The starting design was an 80-residue minibinder directed at a bacterial helix-hairpin-helix domain-containing protein.

Target sequence: MIVKQYTLNRKTYKDVKKMDHQQMDQFCQNLYKAGHADGMKDAEGLAESEVRDVILGVKGIGPKKAEDIVKALTEAQKERS

Starting design: SPAMKSFKSKKDFILPVLFDFFAKNDLSVDNFVDVLKALAQFLGRKLPKKEAKAAEKAVKKFNPEVEKAAEKLREIKAAQ

Structure prediction before any mutation:
């Protein structure tokens, strides 16, 4: 299992420092939800980059077709979550 | 096991999604079969070593399902 690492960039850091309590609570809730969704996708869903590499390995499938297929899968996966 | 349940869920997900997509788009049935088989093998390889035999068996059982879906897809494309 590959765990995505969140890195706080300098722009976001400056924005966080200016937040009031309600803004900070919402930011933390959004970050938690995003991390939870990413973790569930890595554990139960399809990892987009790995799926793309597999599809690209199929003879007769170039980058355009591969991207179309990946989009179909990722959009359908978003509908399930 | 949780890992095997996840694998089965993923293979049951990709088949109808790609069937519908390939039916609605100018994509070959051969590509449909090859993509689904490649993805199923990939998903099976992600399973823990202790479940490798069960995964291989599940992939082999999936392949006839893919071929059956491909037959239906050919009929749909022939009918336009």
């Amino acid at each position: 299992m590959i765990v995505k690492q969140y890195t706080l960039n300098r722009k976001t850091y400056k924005d966080v420092k200016k937040m009031d309590h309600q803004q900070m609570d919402q930011f933390c809730q959004n970050l938690y939800k995003a991390g939870h969704a990413d973790g569930m996708k890595d554990a139960e869903g399809l990892a987009e980059s790995e799926v793309r590499d597999v599809i690209l390995g199929v003879k007769g499938i170039g980058p355009k077709k591969a991207e179309d297929i990946v989009k179909a899968l990722t959009e359908a996966q978003k509908e399930r979550s | 096991s949780p890992a095997m349940k996840s694998f089965k869920s993923k293979k049951d997900f990709i088949l109808p999604v790609l069937f519908d997509f390939f039916a609605k788009n100018d994509l070959s049935v051969d590509n449909f079969v090859d993509v689904l088989k490649a993805l199923a093998q990939f998903l099976g390889r992600k399973l823990p070593k202790k479940e490798a035999k069960a995964a291989e068996k599940a992939v082999k059982k999936f392949n006839p399902e893919v071929e059956k879906a491909a037959e239906k897809l050919r009929e749909i494309k022939a009918a336009q």

All structures and binding outcomes described here were computed, and none was measured.

The binder met the target with two helices. On helix 1, Phe13, Ile14, Val17, Leu18, Phe21 and Phe22 lay along the target helix bearing Ile69, Ala72, Leu73 and Ala76. On helix 2, Val35, Leu39 and Phe42 covered the target's Val51, Val54, Ile55 and Val58. Polar contacts bordered this greasy core, including a hydrogen bond from binder Ser9 to target Arg80 and a salt bridge from binder Lys46 to target Glu50.

## Variant 1: F21L and K46E

F21L with K46E amounted to a large downgrade in predicted binding. Binder Phe21 had rested against target Asp68, Ile69 and Ala72, and Lys46 had paired with Glu50. The variant could not be placed reliably. Removing the ring and setting an acid opposite an acid could each have contributed.

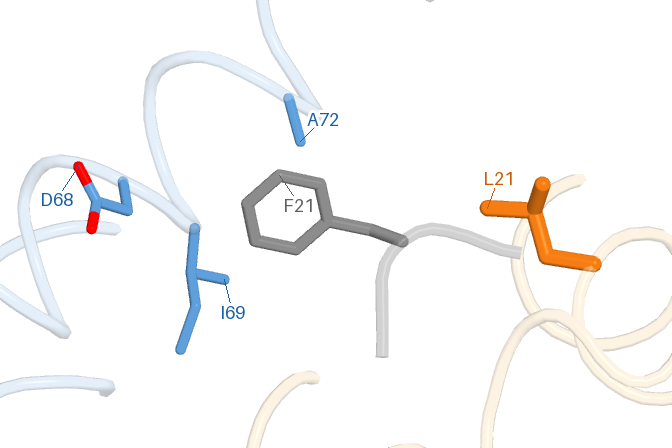
F21L overlaid on the earlier pose near Asp68, Ile69 and Ala72, with the old side chain gray, the new one orange and target residues blue. In every panel, a dashed line is a polar contact in that particular model; only those that persist from model to model count as bonds in the text.

## Variant 2: V17I and F21Y

Applied to the starting design, V17I and F21Y were predicted to be detrimental to binding. Ile17 still touched target Leu73 and Ala76, and Tyr21 kept the partners of Phe21, but binder Leu18 lost target Ile69. The added bulk may have eased helix 1 outward, although these contacts did not clearly explain the decline.

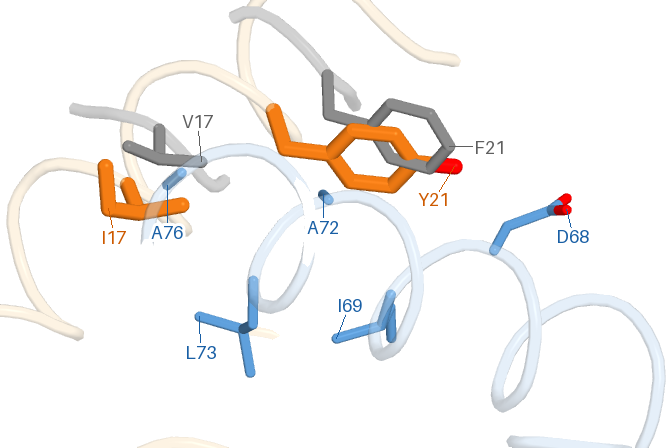
F21Y and V17I beside target Asp68, Ile69, Ala72, Leu73 and Ala76.

## Variant 3: S6T and F21M

In the models, the S6T/F21M variant seemed to bind far less strongly than the starting design. Binder Ser6 had hydrogen-bonded to the backbone of target Ala43, and no dependable pose remained. Flexible methionine may have been a poor substitute for the flat ring at position 21, but its effect was not isolated.

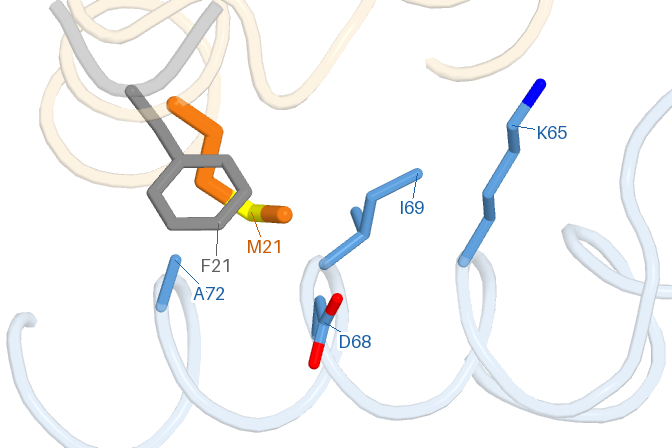
F21M overlaid on the earlier pose near target Lys65, Asp68, Ile69 and Ala72.

## Variant 4: K10N and N31D

Against the target, the K10N/N31D variant was predicted to perform better than the starting design, and it became the working design. Asp31, on binder helix 2, kept its contact with target Ile61 and added a salt bridge to Lys65. Asn10, on helix 1, retained target Leu46 but gave up the lysine's contacts with Glu44 and the Gly45 backbone.

The pose shifted, separating binder Val35 from target Val58 and binder Leu39 from target Val51. The new charge pair plausibly outweighed these losses, though either mutation could have driven the gain.

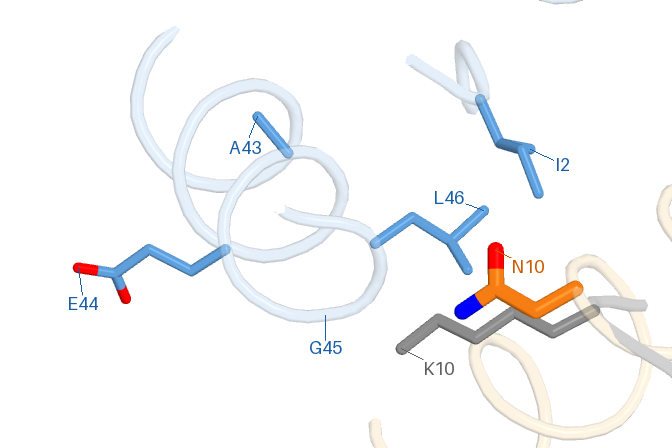
K10N beside target Ile2, Ala43, Glu44, Gly45 and Leu46.

## Variant 5: F21A and F42I

F21A with F42I appeared highly detrimental to predicted binding. The mutations removed a ring from each binder helix, one over target Asp68, Ile69 and Ala72 and the other over Glu50 and Val54. No convincing pose emerged, perhaps because the smaller side chains left too much surface uncovered.

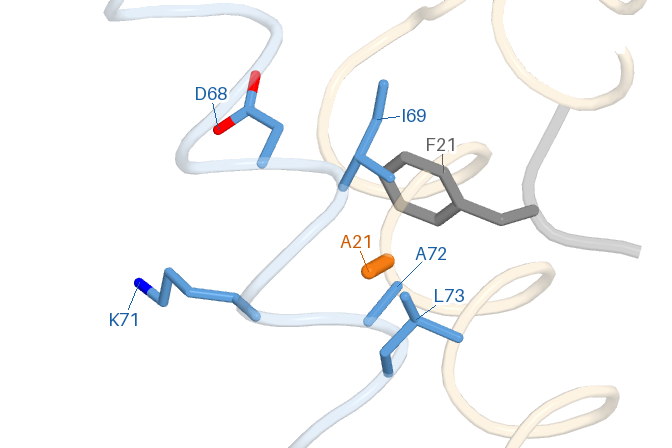
F21A overlaid on the earlier pose near target Asp68, Ile69, Lys71, Ala72 and Leu73.

## Variant 6: L18F and F42L

L18F with F42L was a steep downgrade in modelled binding. Phe18 reached target Ile55 as well as Ile69 and Leu73, while Leu42 stayed on Glu50 and Val54. The pose moved and gained some hydrophobic contacts, but binder Ile14 left target Leu73, binder Val35 left Ile69, and the Asp31 bridge to Lys65 broke. The larger central ring may have forced this rearrangement.

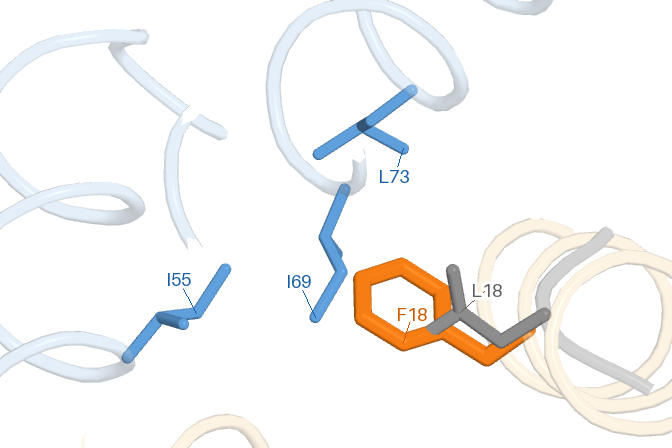
L18F beside target Ile55, Ile69 and Leu73.

## Variant 7: F13H and L43V

Applied to the working design, F13H and L43V were predicted to harm binding severely. Phe13 had nestled among target Leu46, Ala76, Gln77 and Arg80, whereas His13 found no lasting partner. The binder adopted a different pose, and its position 43, which had only grazed target Leu46, now met target Leu31 and Ala34. A more polar ring at position 13 may have failed to anchor helix 1.

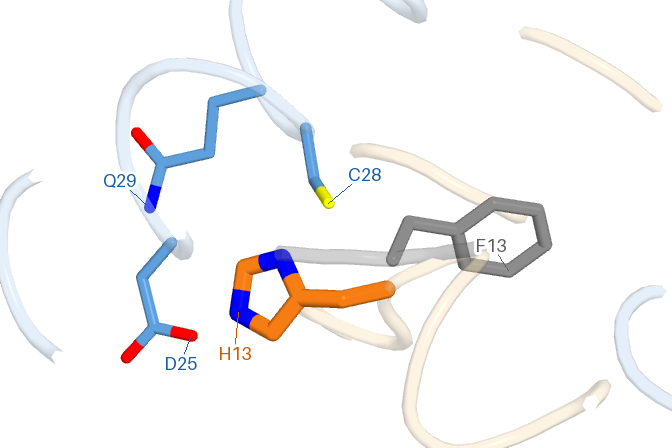
F13H near target Asp25, Cys28 and Gln29, with the old binder overlaid on the new pose.

## Variant 8: F22M and L27I

The F22M/L27I variant seemed, by prediction, to bind much less strongly than the working design. Binder Phe22 had leaned on target Ile69, and Leu27, in the connecting loop, on Lys65. Both replacements were hydrophobic, yet the pose became uncertain, suggesting that shape mattered here, for contact or for the binder's own fold.

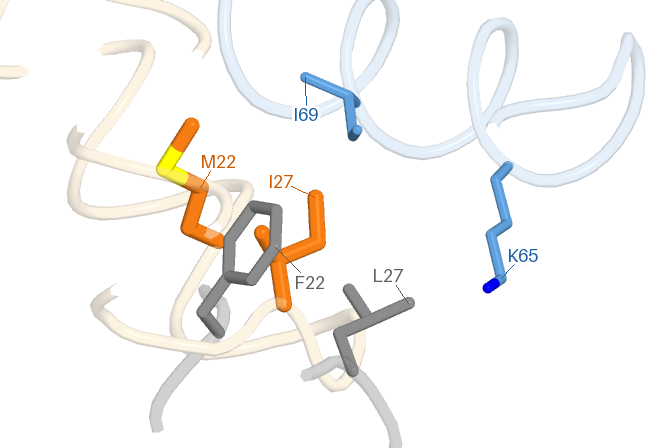
L27I and F22M overlaid on the earlier pose near target Lys65 and Ile69.

## Variant 9: A38I and K46N

The A38I/K46N variant performed worse than the working design in the predictions. Ile38 pressed against target Val54 and Val58, which alanine had scarcely reached, and binder Leu39 gained target Ile55 as the pose shifted. Neutral Asn46, however, lost the salt bridge to Glu50. The extra packing apparently did not compensate, or was itself a poor fit.

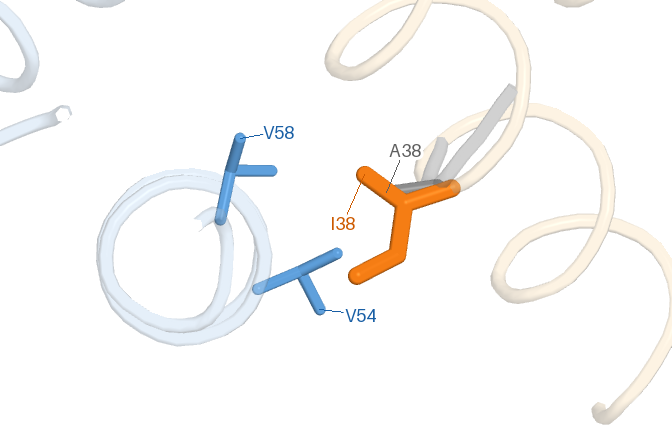
A38I near target Val54 and Val58, with the old binder overlaid on the new pose.

## Variant 10: N10S and L39Y

N10S with L39Y appeared very damaging to computed binding. Ser10 lost hold of target Leu46, and Tyr39 moved from target Val54 to Leu46. In the shifted pose, binder Phe42 and Lys46 also met Leu46, while Phe13 lost it and Val35 lost Ile69. Tyrosine may have been too large for the leucine's place.

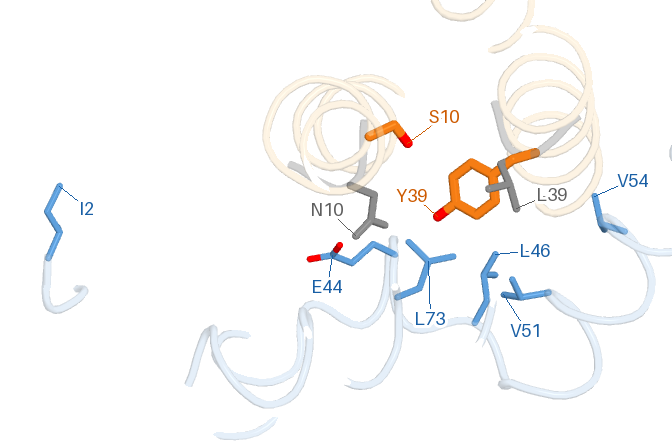
L39Y and N10S beside target Ile2, Glu44, Leu46, Val51, Val54 and Leu73.

## Variant 11: K8Y and F21H

K8Y with F21H amounted to an upgrade in predicted binding, and both mutations were carried into the working design. Binder position 8 had no persistent target contact before or after. His21 stayed against target Ala72 and hydrogen-bonded to Asp68, although both it and Leu18 lost Ile69. With the accompanying shift in pose, the backbone of binder Ser9 gained a hydrogen bond to target Arg80.

Histidine plausibly suited this partly charged edge by offering a hydrogen-bond donor on a compact ring, whereas the longer tyrosine had formed no such bond. An indirect contribution from Tyr8 could not be excluded.

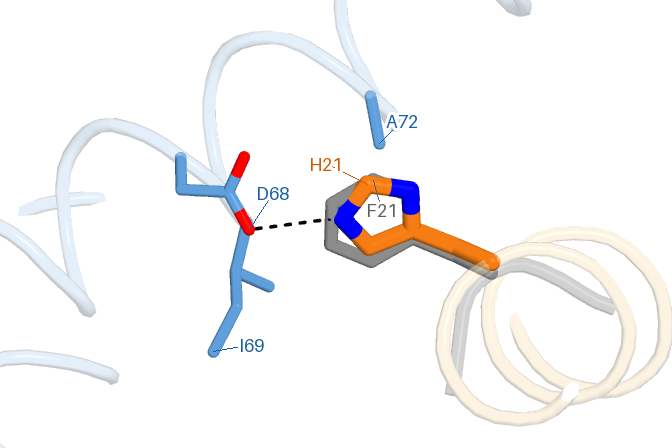
F21H beside target Asp68, Ile69 and Ala72.

## Variant 12: N10R and F13L

Applied to the new working design, N10R and F13L were predicted to be strongly detrimental. Asn10 had touched target Leu46 and by now also hydrogen-bonded to Arg80. Arg10 did neither, possibly repelled by the like charge. Leu13 kept Ala76, Gln77 and Arg80 but no longer reached Leu46. Despite some new packing elsewhere, the hydrogen bonds from the Ser9 backbone to Arg80 and from His21 to Asp68 disappeared.

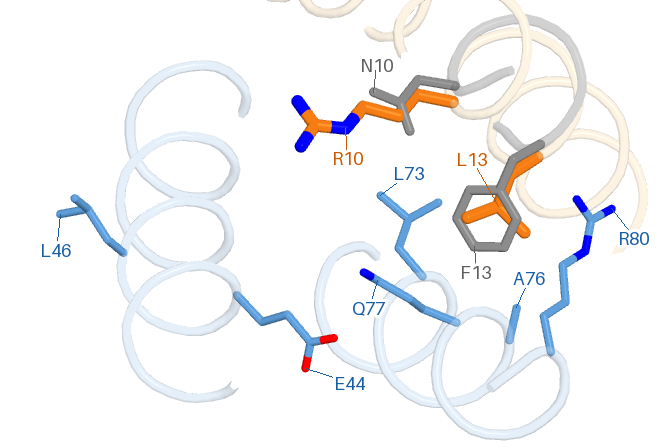
F13L and N10R beside target Glu44, Leu46, Leu73, Ala76, Gln77 and Arg80.

## Variant 13: L27Y and L39F

In the models, the L27Y/L39F variant seemed to bind far more weakly than the working design. Tyr27 kept target Lys65 and added a hydrogen bond to Asp68. Phe39 extended beyond Val54 to Leu46, Val51, Ile55 and Leu73. However, binder Ser9 and Asn10 lost their hydrogen bonds to target Arg80, suggesting that the added bulk unseated that end of helix 1.

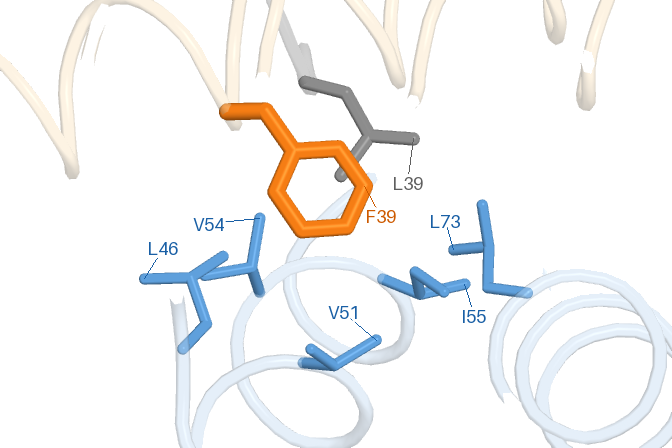
L39F beside target Leu46, Val51, Val54, Ile55 and Leu73.

## Variant 14: L27N and L39Y

Against the target, the L27N/L39Y variant was predicted to perform far worse than the working design. Asn27 only brushed target Lys65, and Tyr39 exchanged Val54 for Val51. Binder Val35 and His21 gained contacts, but Asn10 and Phe13 both left target Leu46, and Asn10 lost its bond to Arg80. A ring at position 39 again coincided with a loosened helix 1.

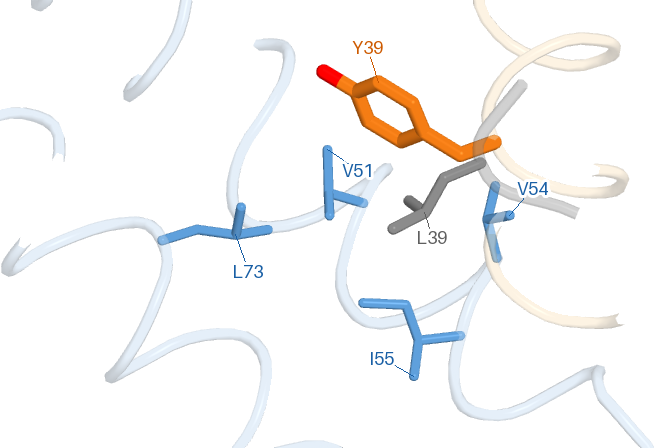
L39Y beside target Val51, Val54, Ile55 and Leu73.

## Variant 15: S9Q and N10Y

S9Q with N10Y appeared markedly detrimental to modelled binding. Both original residues had hydrogen-bonded to target Arg80. Gln9 merely skimmed Gly45 and Leu46, and Tyr10 had no stable partner. The backbone of binder Asp12 picked up Arg80 instead, and target Ile69 gained binder Leu18 but lost Val35. The short polar side chains probably fitted this corner better.

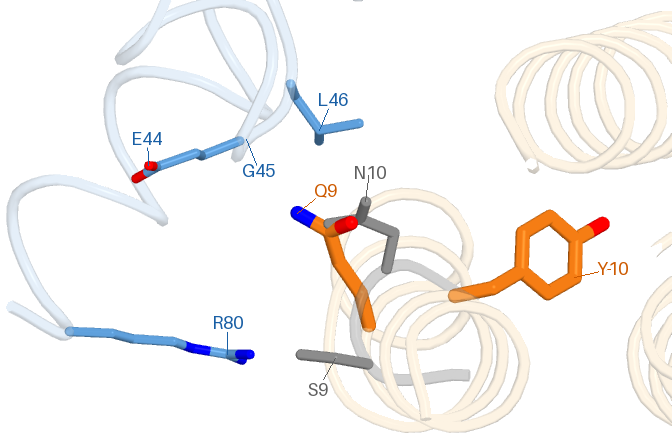
S9Q and N10Y beside target Glu44, Gly45, Leu46 and Arg80.

## Variant 16: L39H and K46N

L39H with K46N was a major downgrade in predicted binding, and the variant had no trustworthy pose. A polar ring replaced the leucine facing target Val54, and the charge that had paired with target Glu50 was removed. Either change could have weakened the hold of helix 2.

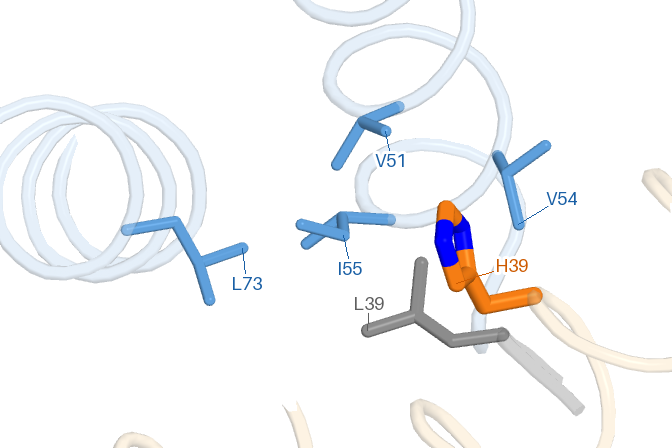
L39H overlaid on the earlier pose near target Val51, Val54, Ile55 and Leu73.

## Final design

The best design was variant 11, carrying K8Y, K10N, F21H and N31D. It was predicted to bind far better than the starting design, with a confidently modelled interface.

Final sequence: SPAMKSFYSNKDFILPVLFDHFAKNDLSVDDFVDVLKALAQFLGRKLPKKEAKAAEKAVKKFNPEVEKAAEKLREIKAAQ

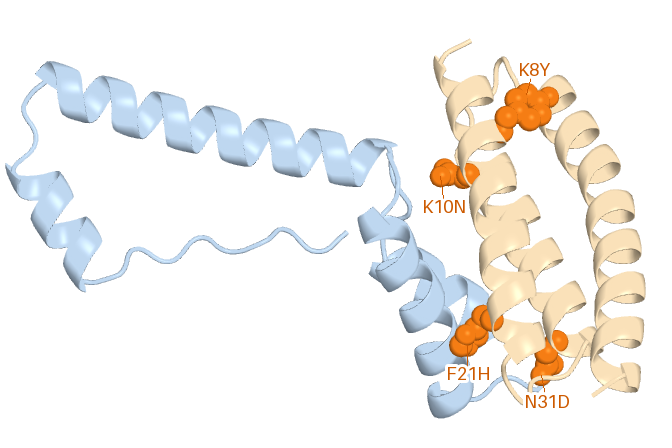
The final complex, with the target pale blue, the binder pale orange and side chains that differ from the start shown as orange spheres.

## What the predictions favored

Mutations were always tested in pairs, so preferences at single positions remained inferences. The predictions favored a hydrophobic core of the original shape. Binder Phe13 spanned target Leu46, Ala76, Gln77 and Arg80, while Ile14, Val17 and Leu18 gathered on Leu73. Phe22 and Val35 covered Ile69, Leu39 and Phe42 covered Val54, and Leu27 lay against Lys65.

Around that core, they favored polar side chains matched to the target's charges: short Ser9 and Asn10 for Arg80, a compact donor ring in His21 for Asp68, acidic Asp31 for Lys65, and basic Lys46 for Glu50.

They disfavored variants with rings at binder positions 18 or 39, non-aromatic residues at 21, replacements for Phe13 or Phe42, long side chains at 9 and 10, or no positive charge at 46. Extra hydrophobic contact was a poor trade in these models when it came with the loss of hydrogen bonds or salt bridges at the rim.